Student: What surface does this nanobody cover?

Tutor: It lies across several strands of a bacterial DUF3892 domain-containing protein and reaches the adjoining loops. The structures here are models, so every effect on binding is a prediction rather than a measurement.

Student: Both chains are numbered sequentially, with no antibody scheme. The target is: MAIRITCINKDNGFHENPNLAITHLGWIGEDGNTGKSTRLEIYNWIKNKKGEAYVADIYGNRAKVITAETYNGTQYLKTEADHSTKNNLLSLPECN

The starting binder is: DVQLVESGGGLVQPGGSLRLSCAASGFISSINIYGWFRQAPGKEREFIGAIFSNDGSTFYAVSVKGRFTISRDNSKNTLYLQMNSLRPEDTAVYYCAATRYTLGGGKGYKYWGQGTLVTVSS

Predicted structure:
Amino acid sequence: MAIRITCINKDNGFHENPNLAITHLGWIGEDGNTGKSTRLEIYNWIKNKKGEAYVADIYGNRAKVITAETYNGTQYLKTEADHSTKNNLLSLPECN
Amino acid sequence: DVQLVESGGGLVQPGGSLRLSCAASGFISSINIYGWFRQAPGKEREFIGAIFSNDGSTFYAVSVKGRFTISRDNSKNTLYLQMNSLRPEDTAVYYCAATRYTLGGGKGYKYWGQGTLVTVSS
Repeated sequence: MAIRITCINKDNGFHENPNLAITHLGWIGEDGNTGKSTRLEIYNWIKNKKGEAYVADIYGNRAKVITAETYNGTQYLKTEADHSTKNNLLSLPECN
Repeated sequence: DVQLVESGGGLVQPGGSLRLSCAASGFISSINIYGWFRQAPGKEREFIGAIFSNDGSTFYAVSVKGRFTISRDNSKNTLYLQMNSLRPEDTAVYYCAATRYTLGGGKGYKYWGQGTLVTVSS
């Protein structure tokens, strides 16, 4: 089933791609279960286990979370640019 | 260290409305998620929806989307469930719950209220 990504944790480091700062992502499933997972765990779940993940703004607009790699092969996550509001994981609040 | 107390349950006719409250107290600053659940007699507990403490956004189960609204009054540390267009199948004990994110996921909600009964019947 799909999960909604609701918060992130960042390492505050300098990164050529800002999405690489994301270390963990908080999520909620359709049954109400929640968790916090590493970037790589979510990456592998989407890429290799056919997991579905999305972000949503306060207006309910959704953007799909997809896997990507840098030219150096570093695995990361990003949103598809397909809604009217600014789409990205980086806009999410920090997880507590 | 977190206490949740539901109120507002009662008897209501089909098509009616009811608003439930959940008063939260104790060490609530670490809570990421407040949720509403319900359990009908002989059924497993069912997720209704959640509100996220960081930005106030909400997330609803498909079965109640469009009929139920979750809100929170931070000044009173009170969570609300507004239920509209009630049906006999909404009859259940309603619980509020709270938790923070845990590594690995799947651990459920840590804190639960005692429940409040809602009966939808002619």

Each variant is compared with the parent, the best design so far. What does Tyr109Gln do?

Tutor: Tyr109, in the binder's CDR3 loop, hydrogen-bonds to the backbone of target Gly32. The swap is predicted to weaken binding. No reliable pose emerges, but since glutamine can also donate a hydrogen bond, that ability alone seems insufficient.

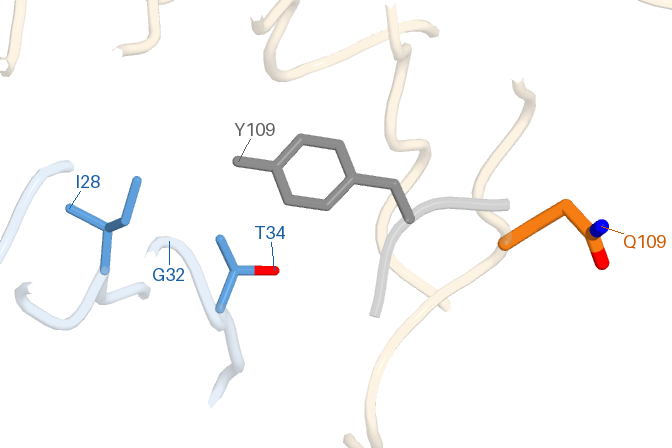
Tyr109Gln overlaid on the parent's pose, with the old side chain gray, the new one orange, and target Ile28, Gly32 and Thr34 blue. Only one of the repeated predictions is pictured each time, with dashes for its possible hydrogen bonds; only those that persist from model to model count as bonds in the text.

Student: And Tyr109Asn, replacing the same partner of target Gly32?

Tutor: It ranks lower too, and its placement is uncertain. Both amides lack tyrosine's broad ring, which may be what this position needs.

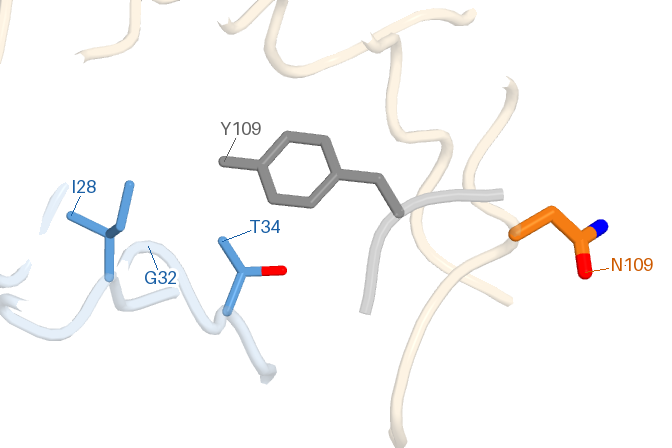
Tyr109Asn on the parent's pose, beside target Ile28, Gly32 and Thr34.

Student: In CDR1, Ile33 rests against target Thr34. How does Ile33Leu fare?

Tutor: It comes out behind in the prediction, without a dependable pose. Leucine is similarly hydrophobic but branches farther from the backbone, so shape probably matters.

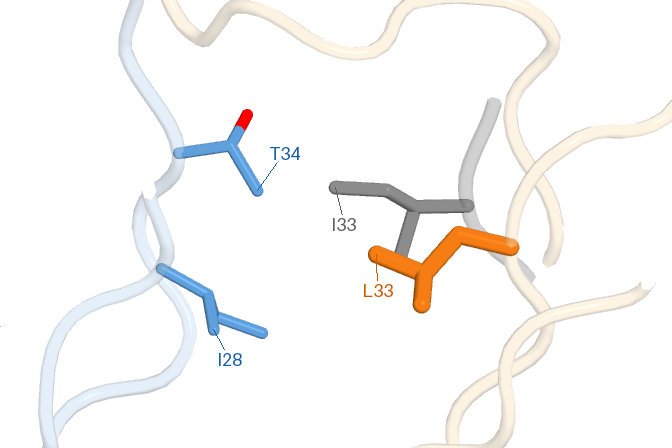
Ile33Leu with target Ile28 and Thr34.

Student: What about Ser30Gln in the same loop?

Tutor: Ser30 only grazes target Asn96, and the variant ranks about level with the parent. Glutamine grazes it too, so the extra length apparently adds nothing. Serine stays.

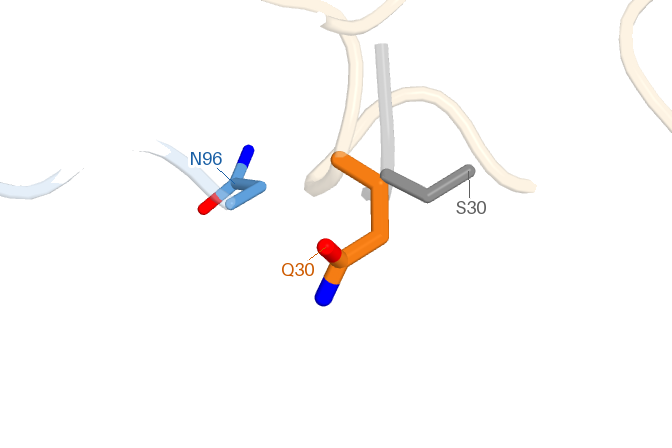
Ser30Gln near target Asn96.

Student: Gly105 in CDR3 brushes target Trp27, Thr34 and Gly35. What happens with Gly105Thr?

Tutor: That is predicted to impair binding. The model cannot place the variant confidently; perhaps a branched side chain crowds the loop or restricts its bend.

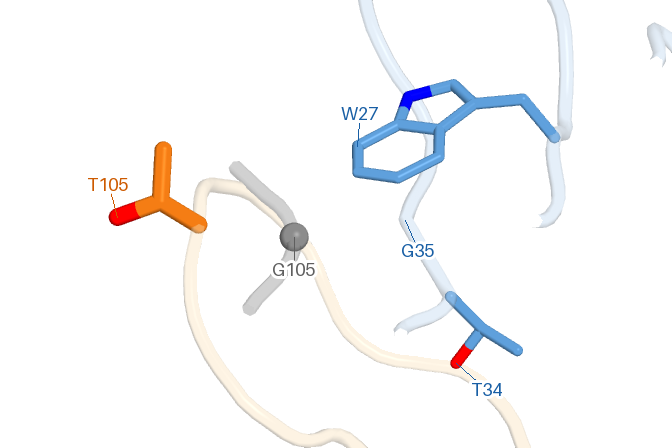
Gly105Thr with target Trp27, Thr34 and Gly35.

Student: And Phe52Arg, in CDR2?

Tutor: Phe52 lies against target Thr6 and Ile28. With arginine, the design ranks far lower and has no trustworthy pose. A likely reason is that a charged group replaces a ring on a largely nonpolar patch, close to the target's positive Arg4.

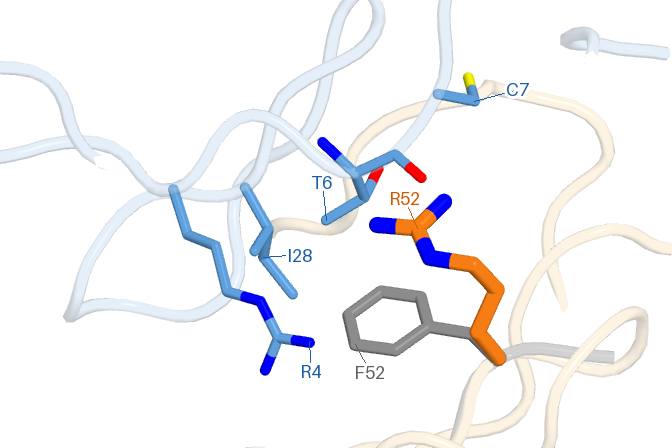
Phe52Arg on the parent's pose, with target Arg4, Thr6, Cys7 and Ile28.

Student: Gly106 in CDR3 shares a backbone hydrogen bond with target Thr34. What does Gly106Ile do?

Tutor: It is predicted to weaken binding, and the pose is unresolved. Isoleucine branches right beside the backbone, which might disturb that pairing.

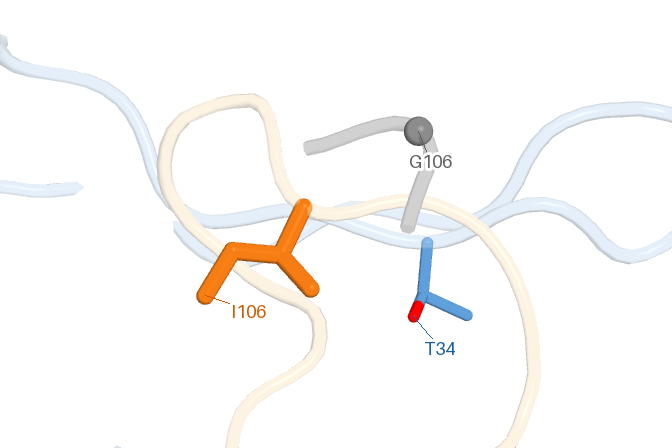
Gly106Ile on the parent's pose, next to target Thr34.

Student: How about Tyr101Ile, also in CDR3?

Tutor: Tyr101 hydrogen-bonds to target Thr6 and spreads over Cys7, Gly26, Trp27, Thr34 and Gly35. Isoleucine comes out behind in the prediction. Without a reliable pose, it is unclear whether the cost comes from losing tyrosine or from accommodating isoleucine.

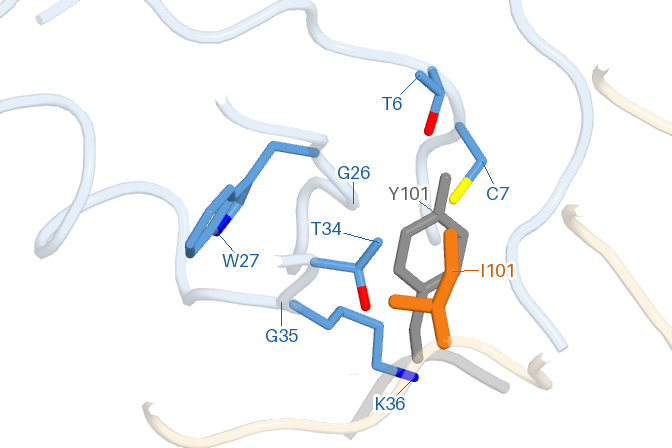
Tyr101Ile among target Thr6, Cys7, Gly26, Trp27 and Thr34 through Lys36.

Student: Asn32 in CDR1 makes faint contact with target Asn96. What about Asn32Asp?

Tutor: This swap is predicted to strengthen binding, and the variant becomes the parent. Asp32 settles against target Asn96, hydrogen-bonding to both its backbone and its side chain, while binder Tyr109 gains contact with target Thr34. Aspartate has two accepting oxygens in nearly the same shape, which plausibly suits the donors on Asn96.

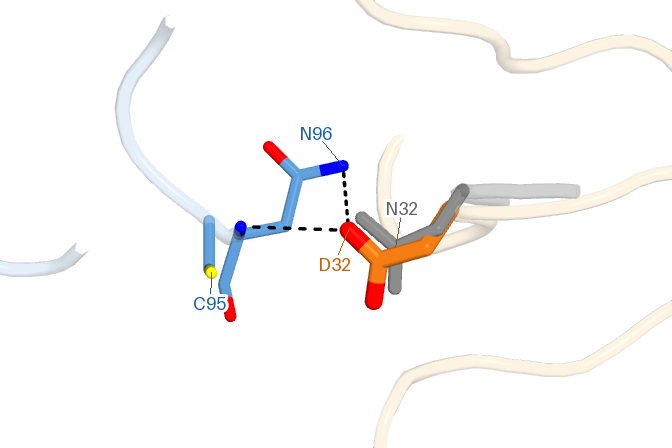
Asn32Asp with target Cys95 and Asn96.

Student: So binder Tyr109 now touches target Thr34 as well as bonding to Gly32. How does Tyr109Phe compare?

Tutor: It ranks higher and is carried forward with Asp32. Phe109 loses the hydrogen bond and only skims target Ile28, Gly32 and Thr34. Elsewhere, binder Ile33 meets target Ile28, binder Phe52 meets target Arg4, and binder Asn54 bonds to the backbone of target Thr6. Keeping the ring without its hydroxyl may let the surrounding interface settle better.

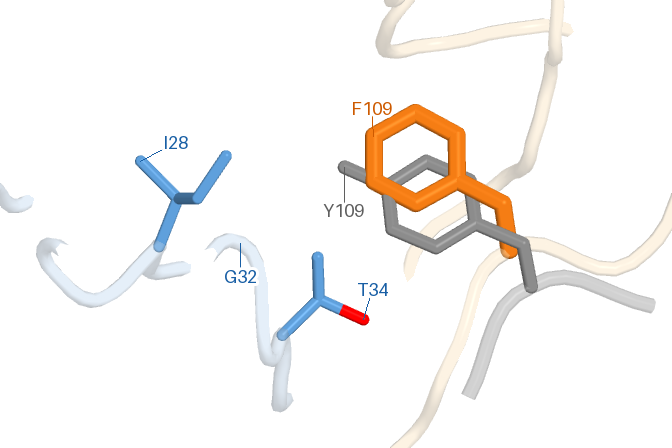
Tyr109Phe with target Ile28, Gly32 and Thr34.

Student: And Lys107Thr in CDR3?

Tutor: Lys107 leans on target Thr34 and hydrogen-bonds to it through its own backbone. Threonine is predicted to impair binding. The bonds survive but the packing goes, suggesting that lysine's long carbon chain is useful here.

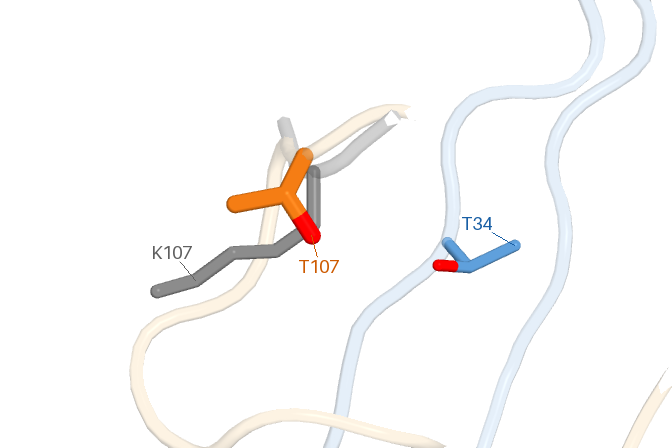
Lys107Thr beside target Thr34.

Student: What does Gly106Asp do, where the binder's backbone pairs with target Thr34?

Tutor: The variant ranks lower. Asp106 loses that bond and merely brushes target Thr34 and Gly35. Also gone are binder Ile33's contact with target Ile28, binder Asn54's bond to target Thr6, and binder Tyr101's contact with target Thr34. The short, charged side chain seems to unsettle more than its own loop.

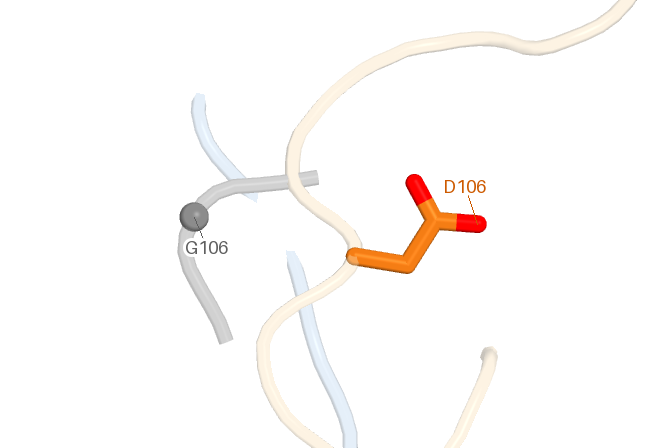
Gly106Asp with the parent laid onto the new pose, and no target residue near enough to draw.

Student: Asn54 in CDR2 has that bond to target Thr6 and also touches Pro93. What about Asn54Gly?

Tutor: It comes out ahead in the prediction and joins the parent. Gly54 scarcely reaches target Pro93, the bond disappears, binder Ile33 leaves target Ile28, and binder Lys65 sits near the like-charged target Arg62 as it does in the starting design. These contacts don't explain the gain; glycine might ease the CDR2 turn.

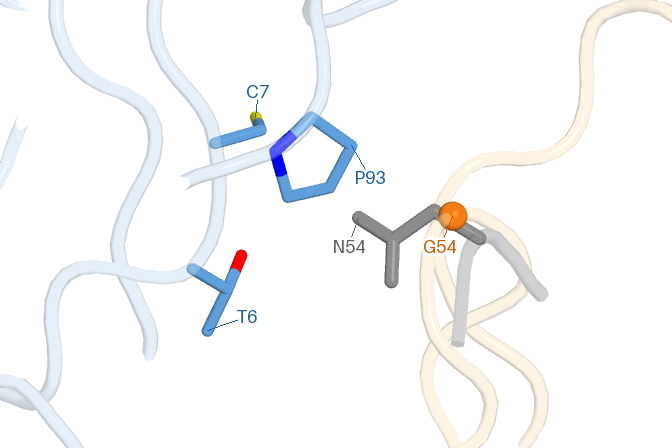
Asn54Gly with target Thr6, Cys7 and Pro93.

Student: And next door, Ser53Gly?

Tutor: Ser53 lightly touches target Asn96. Replacing it is predicted to weaken binding. Gly53 has no consistent target contact, though binder Lys65 moves away from target Arg62. The contacts say little, but consecutive glycines could leave the loop too loose.

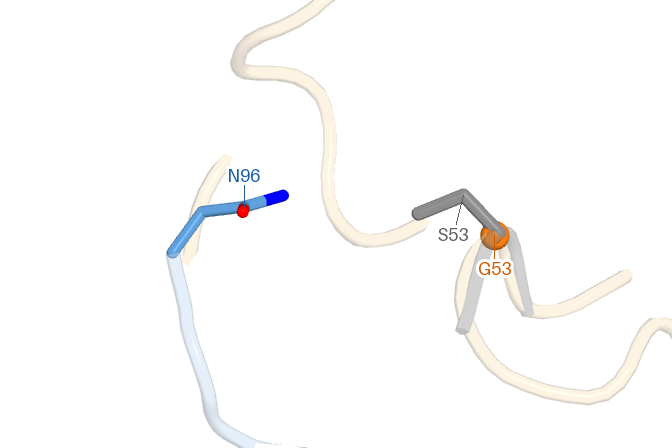
Ser53Gly near target Asn96.

Student: How does Tyr101Val fare?

Tutor: In this parent, Tyr101 bonds to target Thr6 and covers Cys7, Gly26, Trp27, Thr34 and Lys36. Predicted binding is about unchanged, and tyrosine stays. Val101 touches target Cys95 instead, and binder Ile33 regains target Ile28, which may compensate. The ring thus looks dispensable here, though the different parents prevent a clean comparison with isoleucine.

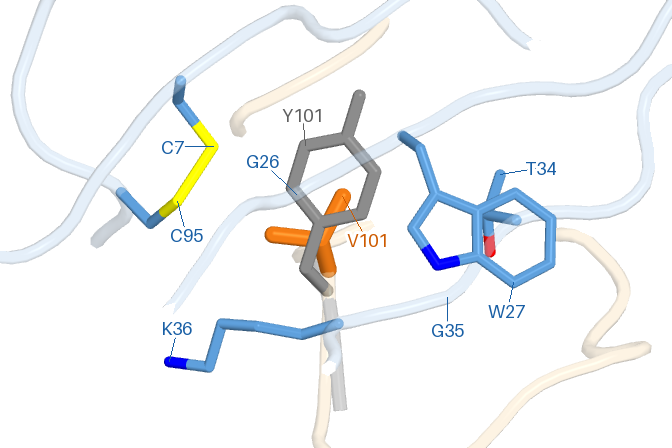
Tyr101Val with target Cys7, Gly26, Trp27, Thr34 through Lys36, and Cys95.

Student: The backbone of Ile31 in CDR1 hydrogen-bonds to target Asn96. What happens with Ile31Gln?

Tutor: It comes out far behind in the prediction, with no convincing pose. Glutamine could offer the same backbone bond, so isoleucine's hydrophobic side chain may be holding the loop in position.

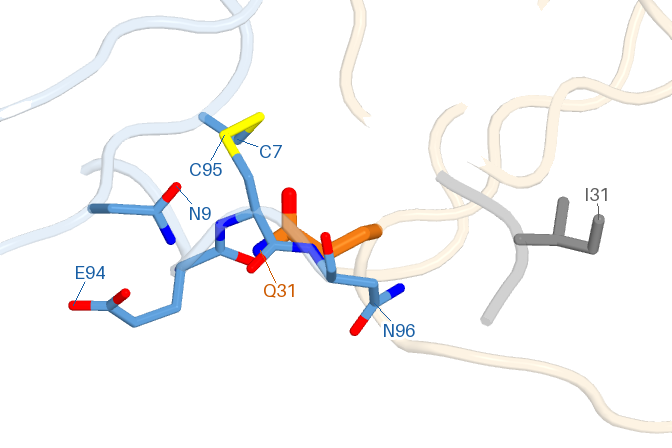
Ile31Gln on the parent's pose, with target Cys7, Asn9 and Glu94 through Asn96.

Student: And Gly106Met, at the glycine paired with target Thr34?

Tutor: It ranks about the same, so glycine stays. Met106 lies against target Trp27 and Asn33, and binder Ile33, Tyr101 and Phe109 gain contact with target Ile28, Gly35 and Thr34, respectively. In exchange, binder Asp32 loses a bond to target Asn96, binder Gly104 its backbone bond to target Lys36, and binder Lys107 its packing against target Thr34. Unlike isoleucine or aspartate, flexible methionine seems to recover about as much as it disrupts.

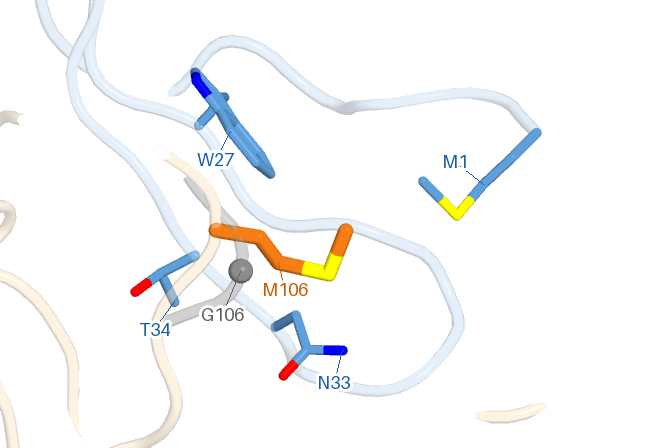
Gly106Met with target Met1, Trp27, Asn33 and Thr34.

Student: Which design ranks highest overall?

Tutor: Asn32Asp/Asn54Gly/Tyr109Phe, which ranks far higher than the start and has a confidently modeled interface. Its sequence is: DVQLVESGGGLVQPGGSLRLSCAASGFISSIDIYGWFRQAPGKEREFIGAIFSGDGSTFYAVSVKGRFTISRDNSKNTLYLQMNSLRPEDTAVYYCAATRYTLGGGKGFKYWGQGTLVTVSS

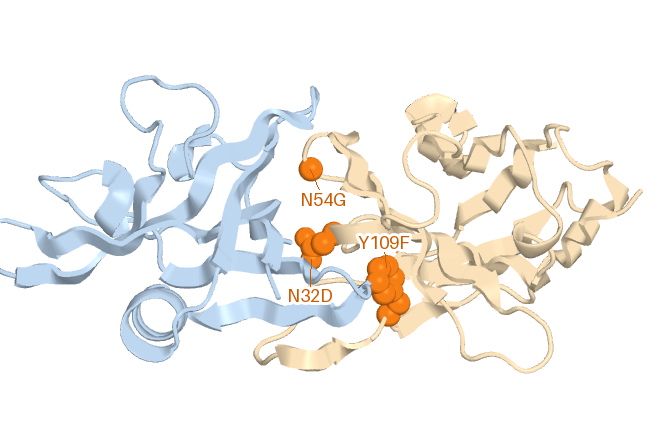
The final complex, target pale blue and binder pale orange, with Asn32Asp/Asn54Gly/Tyr109Phe marked by orange spheres.

Student: What does this target want from a binder?

Tutor: The predictions favor a CDR3 whose backbone pairs with a target strand: binder Thr102 and Gly104 with target Lys36, and binder Gly106 and Lys107 with target Thr34. Binder Phe47, Phe52 and Phe59 gather around target Ile28, while binder Ser57 and Thr58 hydrogen-bond to target Arg4. CDR1 holds target Asn96 through Asp32 and the backbone of Ile31.

On the binder, they also favor isoleucine at 33, serine at 53, glycine at 54, lysine's long chain at 107 and a ring without a hydroxyl at 109. Valine at 101 and methionine at 106 are tolerated without gain. They disfavor amides at 109, isoleucine at 101, threonine at 105, isoleucine or aspartate at 106 and, most strongly, trading hydrophobic Phe52 for arginine or Ile31 for glutamine.